Q: The target is a CadC family transcriptional regulator, and the binder is an antibody Fv.

The target sequence is: MTKIISLKNCSEESIVKVKKYEEMDCGILAILNKHPTPIWDIWLKYRDEVKGIEVIDRRMQSLRKKGLVANIAGKGWVRV

The starting heavy and light chains are: VH: EVQLVQSGAEVKKPGSSVKVSCKASGYTFTHRGFHWVRQAPGQSLEWIGYISRLLSETDYNQKFKNRATLTVDNPTNTAYMELSSLRSEDTAFYYCVNRYYLSYYWGQGTLVTVSS VL: DIQLTQSPSTLSASVGDRVTITCRASESIKFRKYNLLTWFQQKPGKAPKLLMYAADKLASGVPSRFSGSGSGTEFTLTISSLQPDDFATYYCQQEYNYPLSFGQGTKVEVK

Folding the sequences together gives this model.
């Protein structure tokens, strides 16, 4: 129950952002495989949910930083 | 095939509110986001805002931020757009829109007439 | 906010004419190689119909007499040989960022 009280001293927006993208990131991982997927195709699936293609790019960078995806230059994203 | 069916035409007085519904059907799964666009007679299209069910997020064109409210009833797959403090310049066709891959699905439009 | 300006506002043409409509964005709507510009066709009393996406790609079922070009801030929709079904109003839209925005439209009408 102290979670709500401690959140008053923390950025509630930051906590929401972490939870906010969890489901979308899982969905992105589910569509990736060993064949490169262009960022355009990922964006097409989510474009009615996000403000722009740059949001998708930021999610791909986040997933790469976690070691879950890799970029094949000139071709697209693969699942690691 | 996706169908977006909107509620019927409304005639409203200035200062009142209107709530337009948009029921999505024709899928074996639910679309996640809804966009709303309006068009005054003889005028261009104007984006009102969107609601993302996936991201639990709404965003509004600044013009409507204090007057528009977007919601979705998940069990019925029905989106709602409410516009308050109506004025005559709010007279327009109101459309709900889904974008999925390369497709655009538009509701049939709801005419809202605001007259004194 | 990204503003789109179409020209001309109205265009009178005959069947068989080559028709060119332009759309200019107030700032670039290009992300890497992708131009986030969409063209719609609208007839009276109907919702807009998707005509082109990514500036130069035809939507499903759209005749090949329609073509699109341009990049960054300047875009063109061309109808190579106007047909009776093509008398309509045409809108460009950007999908680069919110607020989504539309051009003011170009009405193509019978000469």
């Amino acid at each position: 129950m102290t979670k709500i009280i401690s959140l008053k001293n923390c950025s509630e927006e930051s906590i929401v952002k972490v939870k906010k993208y969890e489901e979308m990131d899982c969905g992105i991982l589910a569509i990736l495989n060993k064949h490169p997927t262009p960022i355009w195709d990922i964006w097409l699936k989510y474009r009615d949910e996000v403000k722009g293609i740059e949001v998708i790019d930021r999610r791909m960078q986040s997933l790469r930083k976690k070691g879950l995806v890799a970029n094949i230059a000139g071709k697209g994203w693969v699942r690691v | 095939e996706v169908q977006l069916v909107q509620s019927g035409a409304e005639v409203k007085k200035p200062g009142s509110s209107v709530k337009v519904s948009c029921k999505a059907s024709g899928y074996t799964f639910t679309h996640r986001g809804f966009h709303w666009v309006r068009q005054a007679p003889g005028q261009s299209l104007e984006w009102i805002g969107y609601i993302s069910r996936l991201l639990s997020e709404t965003d509004y064109n600044q013009k409507f931020k204090n007057r528009a409210t977007l919601t979705v009833d998940n069990p019925t797959n029905t989106a709602y757009m409410e516009l308050s403090s109506l004025r005559s310049e709010d007279t327009a066709f109101y459309y709900c829109v889904n974008r999925y891959y390369l497709s655009y699905y538009w509701g049939q439009g709801t005419l809202v007439t605001v007259s004194s | 906010d990204i503003q789109l300006t179409q020209s001309p506002s109205t265009l009178s043409a005959s069947v068989g004419d080559r028709v060119t409509i332009t759309c200019r964005a107030s700032e670039s709507i290009k992300f890497r190689k992708y131009n986030l510009l969409t063209w719609f066709q609208q007839k009276p009393g109907k919702a807009p119909k998707l005509l082109m996406y990514a500036a130069d790609k035809l939507a499903s079922g759209v005749p090949s007499r329609f073509s699109g070009s341009g990049s960054g801030t300047e875009f063109t929709l061309t109808i190579s040989s106007l047909q009776p079904d093509d008398f309509a109003t045409y809108y460009c839209q950007q999908e680069y960022n919110y607020p989504l925005s539309f051009g003011q439209g170009t009405k193509v009408e019978v000469k």

Where does the antibody sit?

A: It covers a mostly helical surface. With each chain numbered sequentially, the heavy chain meets the target around Lys20 to Met24 and Leu44 to Glu49. The light chain reaches target Trp40, Trp43, Arg47 and several residues from Val50 to Asp57. All structures and outcomes here come from computational prediction, and none has been measured.

Q: What does light-chain Tyr98→Phe do?

A: It is predicted to improve binding and becomes the baseline, the design that further edits build on. In CDR-L3, the tyrosine hydrogen-bonds to the backbone of target Val50 and rests against Val50 and Lys51. Phenylalanine keeps only the Lys51 contact, while heavy-chain Tyr50 takes up packing against Val50. The hydroxyl appears dispensable, though the contacts leave the gain unexplained.

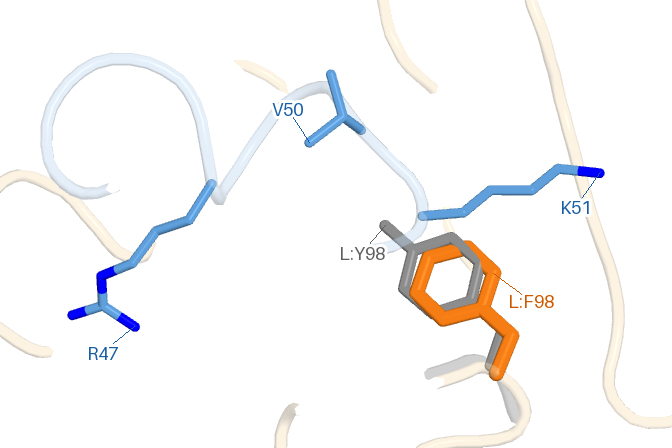
Light-chain Tyr98→Phe, with the old side chain in gray, the new one in orange, and target Arg47, Val50 and Lys51 in blue. Here and below, any dashes link polar atoms that lie close in one sampled model; the description keeps to bonds found in a majority of the models.

Q: What about heavy-chain Glu57→Trp?

A: This edit is predicted to impair binding and is dropped. The CDR-H2 glutamate forms a salt bridge with target Lys20. Tryptophan spreads over Lys20, Glu49, Val50 and Lys51, but nearby contacts shift, and heavy-chain Leu54 loses target Glu23. The extra surface probably fails to repay the lost charge pairing.

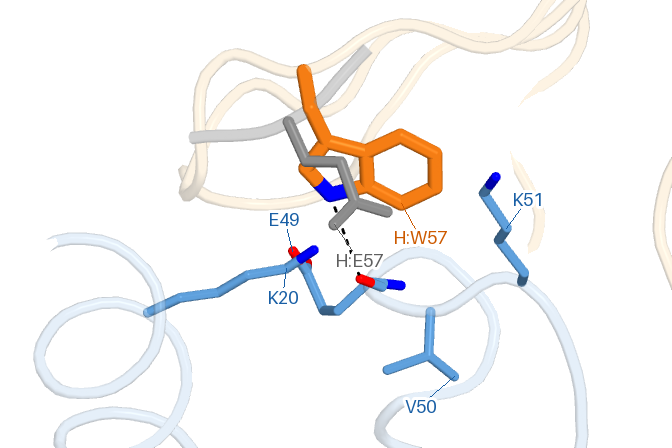
Heavy-chain Glu57→Trp beside target Lys20, Glu49, Val50 and Lys51.

Q: And heavy-chain Ser103→Phe?

A: Predicted binding is about the same, so the baseline stays. This CDR-H3 serine hydrogen-bonds to target Arg47 through its backbone. Phenylalanine only grazes Arg47, so the added ring finds little to grip.

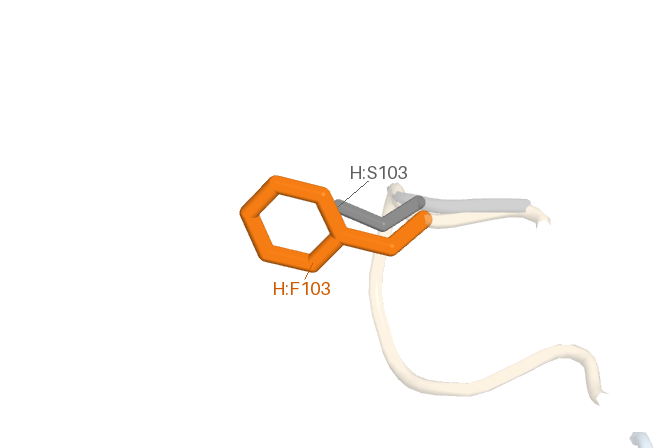
Heavy-chain Ser103→Phe, with no target residue near enough to draw.

Q: How does heavy-chain Tyr100→Phe fare?

A: It is predicted to make little difference and is not kept. The CDR-H3 tyrosine only brushes target Leu44 and Arg47, and phenylalanine has no consistent contact. A salt bridge between heavy-chain Asp59 and target Lys51 also disappears without evident cost.

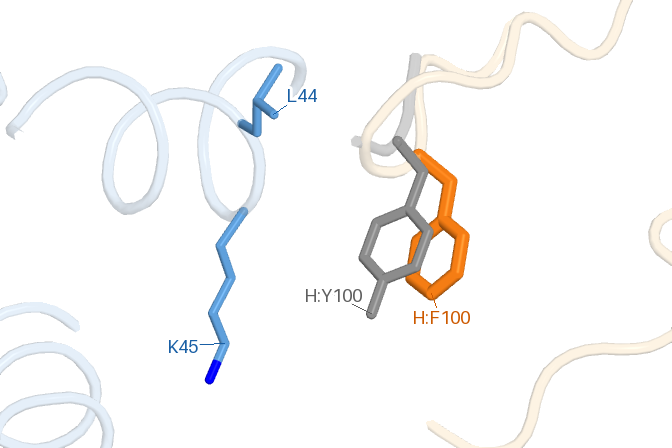
Heavy-chain Tyr100→Phe near target Leu44 and Lys45.

Q: What happens with light-chain Tyr34→Gly?

A: The variant is predicted to diminish binding, so tyrosine stays. Its ring, in CDR-L1, lies against target Trp40, which glycine hardly reaches. Light-chain Tyr96 also loses its hydrogen bond to target Glu54. Uncovering the large, nonpolar tryptophan surface is a likely part of the cost.

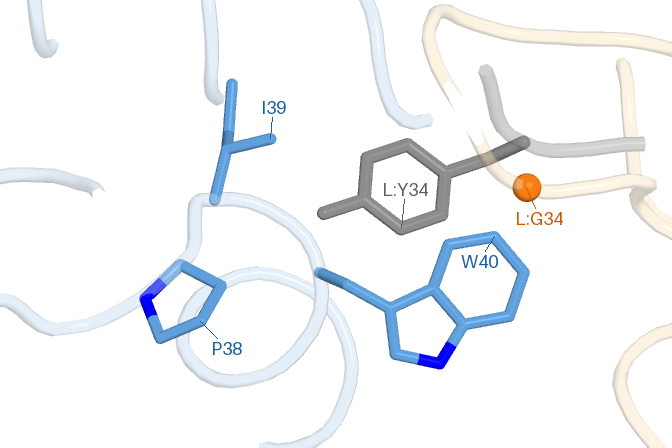
Light-chain Tyr34→Gly with target Pro38, Ile39 and Trp40.

Q: What about heavy-chain Tyr104→Phe?

A: Binding is predicted to hold steady, and the baseline stands. The CDR-H3 tyrosine both leans on target Arg47 and hydrogen-bonds to it. Phenylalanine keeps just the packing, which suggests that the hydroxyl adds little.

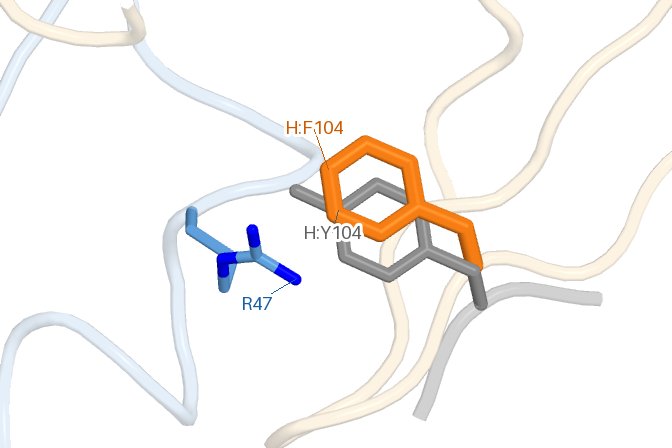
Heavy-chain Tyr104→Phe beside target Arg47.

Q: And heavy-chain Tyr50→Arg?

A: The predicted effect is neutral, so the edit is left out. In CDR-H2, tyrosine sits against target Glu49 and Val50. Arginine hydrogen-bonds to the Glu49 backbone instead, but brings its positive charge near target Lys51. The new bond may be offset by repulsion and lost packing.

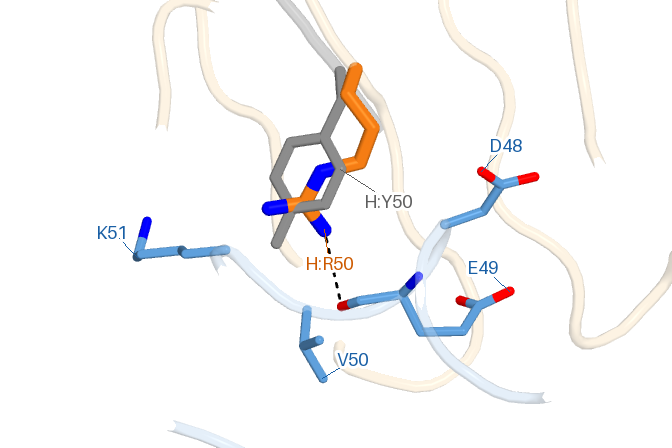
Heavy-chain Tyr50→Arg with target Asp48, Glu49, Val50 and Lys51.

Q: What does heavy-chain Leu102→Thr do?

A: It leaves predicted binding much as it is and is not adopted. The CDR-H3 leucine rests on target Leu44, whereas the smaller threonine only skims Leu44 and Arg47. That hydrophobic contact seems to carry little weight.

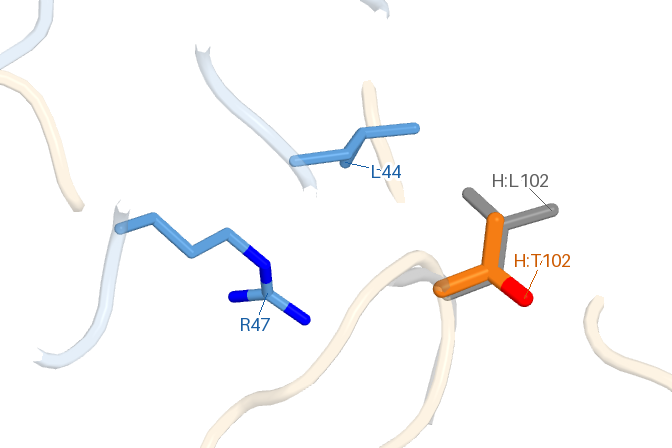
Heavy-chain Leu102→Thr near target Leu44 and Arg47.

Q: What about heavy-chain Gly33→Asp together with heavy-chain Leu54→Phe?

A: The pair is predicted to impair binding severely and is discarded. In the baseline, Gly33 in CDR-H1 hydrogen-bonds through its backbone to target Glu49, and Leu54 in CDR-H2 nestles among target Glu23, Met24, Tyr46 and Glu49. The variant cannot be placed reliably, so its contacts are unknown. Aspartate might repel target Asp48 and Glu49, or phenylalanine might crowd its neighbours, but neither edit can be singled out.

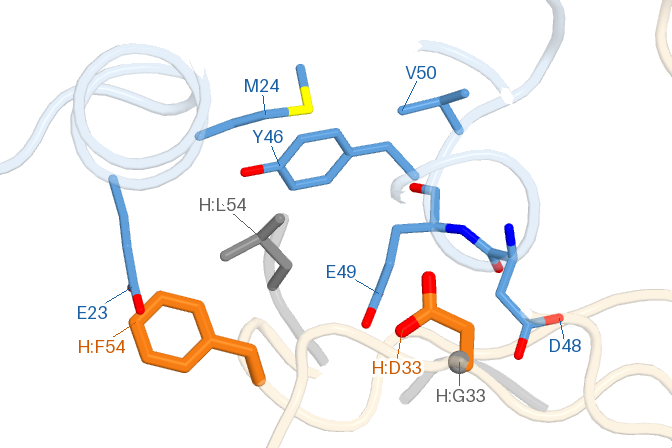
Heavy-chain Gly33→Asp and Leu54→Phe, laid onto the earlier design's pose, with target Glu23, Met24, Tyr46, Asp48, Glu49 and Val50.

Q: And heavy-chain Gly33→Ala?

A: This is predicted to boost binding and joins the baseline. Where glycine offers only a backbone hydrogen bond, alanine packs against target Asp48 and Glu49. Heavy-chain His35 and Asn98 gain hydrogen bonds to Asp48, although heavy-chain Tyr50 and Ser52 give up some contact. The methyl group plausibly fills a small gap.

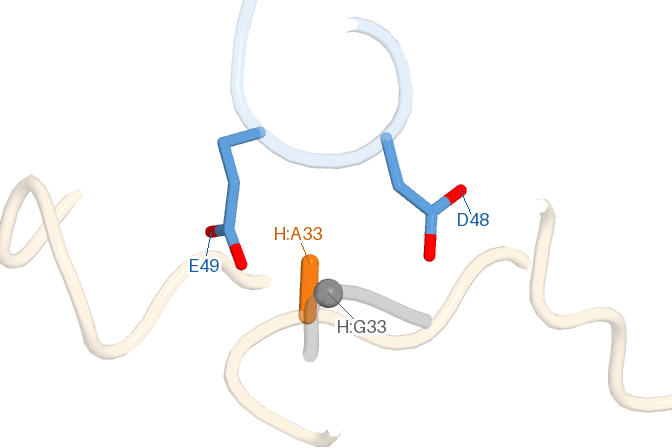
Heavy-chain Gly33→Ala beside target Asp48 and Glu49.

Q: How do heavy-chain Leu55→Ile and Arg99→Ile fare together?

A: The combination is predicted to improve binding, and both edits enter the baseline. In CDR-H2, Ile55 keeps leucine's contacts with target Tyr21 and Met24 and adds Lys20 and Val50. In CDR-H3, Arg99 makes hydrogen bonds and a salt bridge with the target at Arg47 and Asp48, but sits near the positive charge of Arg47. Ile99 simply packs against Asp48, while heavy-chain Arg32 takes over the salt bridge and heavy-chain Ala33, His35 and Asn98 lose contacts with Asp48. Broader packing, less repulsion or both could explain the gain.

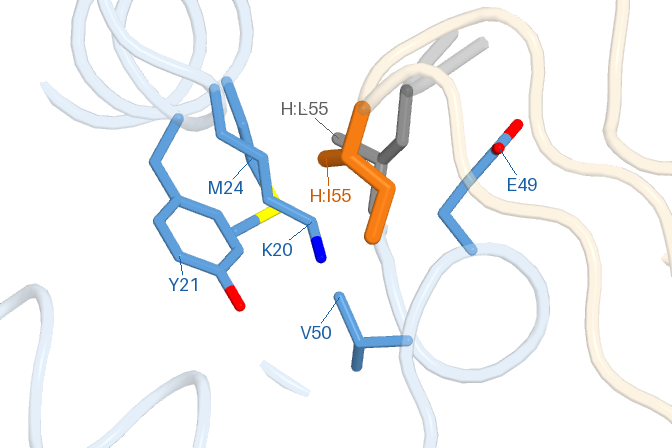
Heavy-chain Leu55→Ile among target Lys20, Tyr21, Met24, Glu49 and Val50.

Q: What about light-chain Phe98→Leu?

A: Predicted binding hardly moves, so phenylalanine remains. Leucine gives up target Val50, still touches Lys51 and forms a backbone-to-backbone hydrogen bond with it. Heavy-chain Glu57 and Asp59 also engage Lys51, which may compensate.

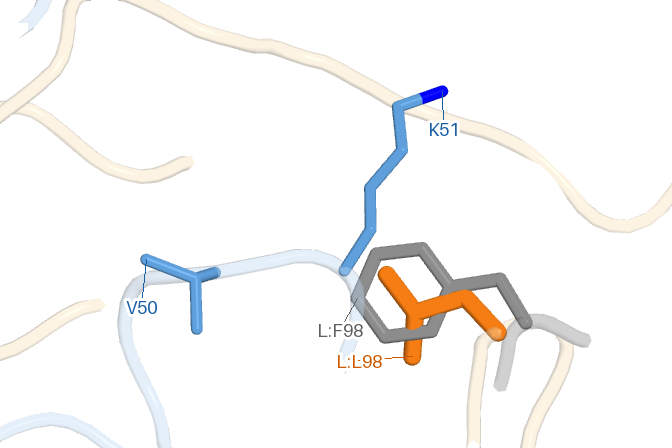
Light-chain Phe98→Leu with target Val50 and Lys51.

Q: And heavy-chain Tyr104→His?

A: No clear change in binding is predicted, and the baseline holds. Histidine keeps a hydrogen bond to target Arg47 but loses the packing. This mirrors phenylalanine at the same position, so either interaction may be enough.

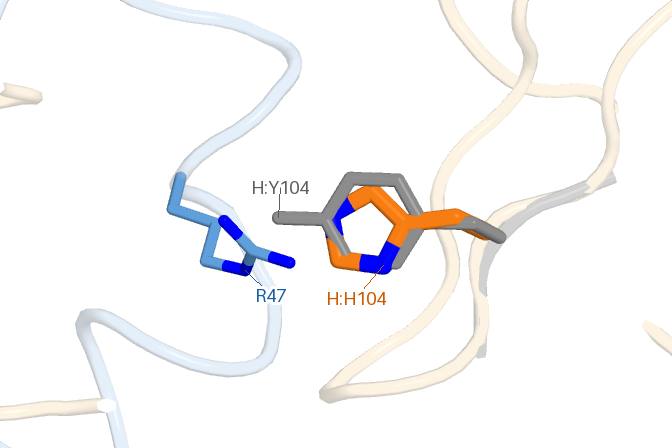
Heavy-chain Tyr104→His beside target Arg47.

Q: What happens with heavy-chain Ile99→Val plus light-chain Phe98→Asn?

A: The variant is predicted to bind about as well, and neither edit is kept. Valine loosens isoleucine's contact with target Asp48. Asparagine, like leucine, trades target Val50 for a backbone hydrogen bond with Lys51. Heavy-chain Tyr50 gains contacts with Asp48 and Lys51, perhaps balancing the losses.

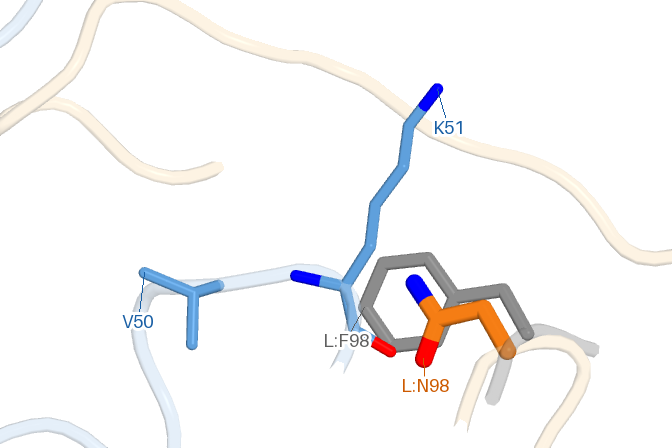
Light-chain Phe98→Asn with target Val50 and Lys51.

Q: What does light-chain Arg32→Gly do?

A: It is predicted to leave binding essentially unchanged and is not carried forward. The CDR-L1 arginine forms a salt bridge with target Asp57, while glycine makes no lasting contact. Water may compete with that bridge enough to make it worth little.

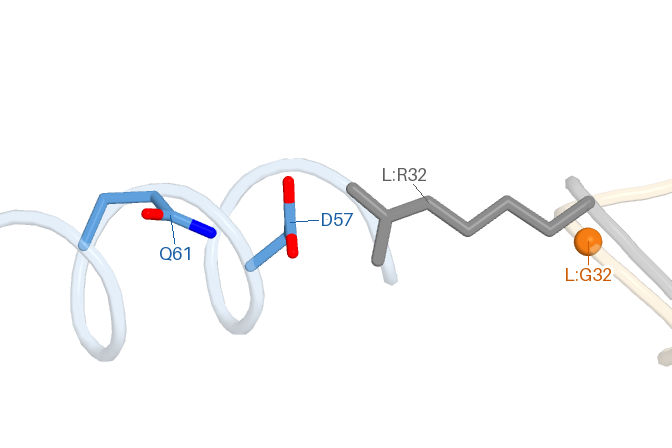
Light-chain Arg32→Gly near target Asp57 and Gln61.

Q: What about heavy-chain Ala33→Val with light-chain Tyr53→Lys?

A: This pair is predicted to diminish binding sharply, so both are dropped. In the baseline, Ala33 touches and hydrogen-bonds to target Glu49, and the framework residue Tyr53 just grazes target Trp40. No dependable arrangement emerges for the variant. Branched valine may be too bulky, or lysine may be unwelcome near Trp40, but their effects cannot be separated.

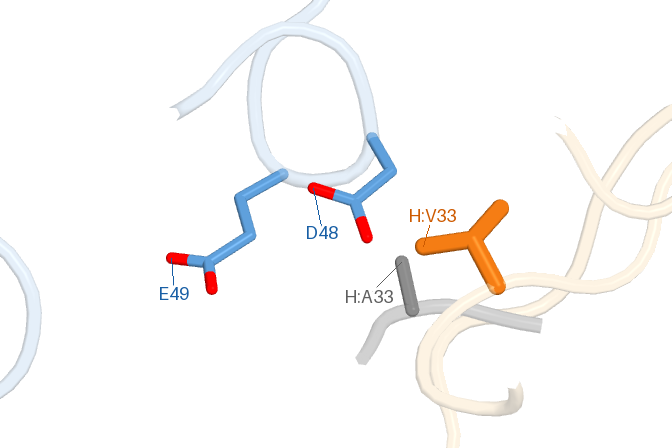
Heavy-chain Ala33→Val with target Asp48 and Glu49.

Q: And light-chain Asn97→Ser?

A: Predicted binding stays level, and asparagine is retained. Either residue at this CDR-L3 position makes only glancing contact with target Lys51. Neighbouring light-chain Phe98 loses target Val50 without apparent penalty.

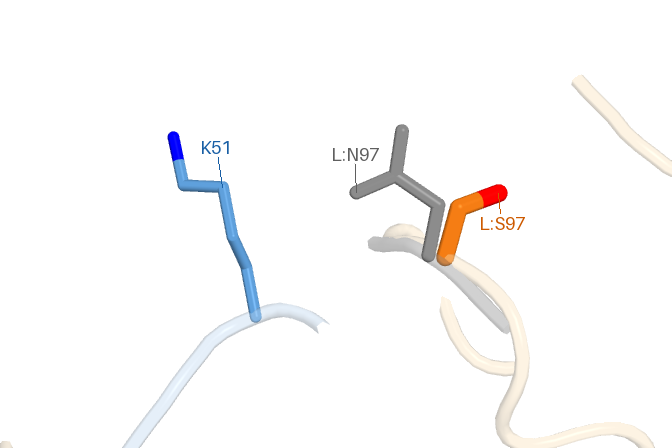
Light-chain Asn97→Ser near target Lys51.

Q: How do heavy-chain Tyr50→Phe and Ile99→Thr fare?

A: Together they are predicted to have little effect, so the baseline is unchanged. Phenylalanine loses the hydrogen bond to the target Glu49 backbone but still covers Glu49 and Val50. Threonine touches target Asp48 as isoleucine does. The preserved packing may be why the pair is tolerated.

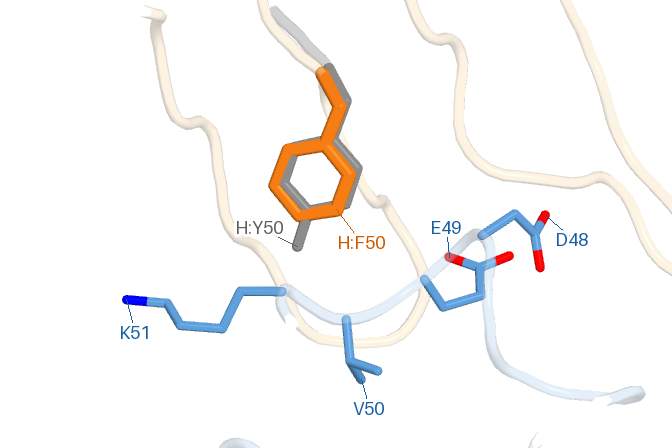
Heavy-chain Tyr50→Phe with target Asp48, Glu49, Val50 and Lys51.

Q: Which design comes out best overall?

A: It carries light-chain Tyr98→Phe and heavy-chain Gly33→Ala, Leu55→Ile and Arg99→Ile. It is predicted to bind far better than the start, with a confidently modelled interface.

Its sequences are: VH: EVQLVQSGAEVKKPGSSVKVSCKASGYTFTHRAFHWVRQAPGQSLEWIGYISRLISETDYNQKFKNRATLTVDNPTNTAYMELSSLRSEDTAFYYCVNIYYLSYYWGQGTLVTVSS VL: DIQLTQSPSTLSASVGDRVTITCRASESIKFRKYNLLTWFQQKPGKAPKLLMYAADKLASGVPSRFSGSGSGTEFTLTISSLQPDDFATYYCQQEYNFPLSFGQGTKVEVK

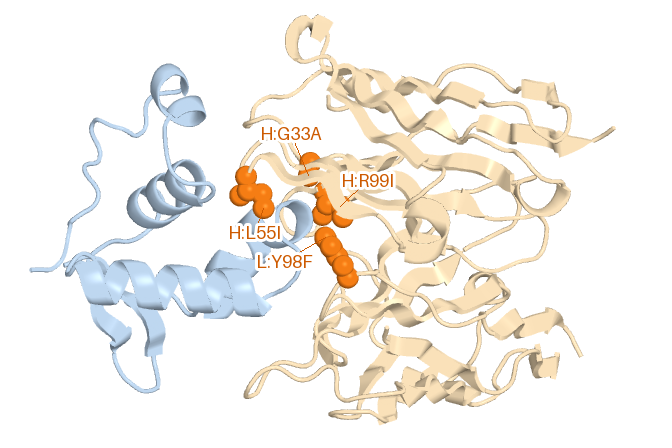
The whole final complex, with the target in pale blue, the binder in pale orange and side chains that differ from the start as orange spheres.

Q: So what does this target want from a binder?

A: The predictions favor a close fit around target Arg47, Asp48 and Glu49. That means a small alanine at heavy-chain position 33, with heavy-chain Arg32 pairing with the acids and light-chain Glu95 with Arg47. They favor heavy-chain Ile55 and Ile99 as a pair, with Ile55 joining heavy-chain Leu54 over target Met24. They also favor an acid at heavy-chain position 57 facing target Lys20, and a ring at light-chain position 34 covering target Trp40. At light-chain position 98, phenylalanine is preferred to tyrosine, and leucine does about as well as phenylalanine. Heavy-chain positions 50, 100 and 102 to 104, and light-chain positions 32 and 97, tolerate the edits tried.

The predictions argue against tryptophan at heavy-chain position 57 and glycine at light-chain position 34. They are least favorable to the variants with aspartate or valine at heavy-chain position 33, although each carries a second edit that may be responsible.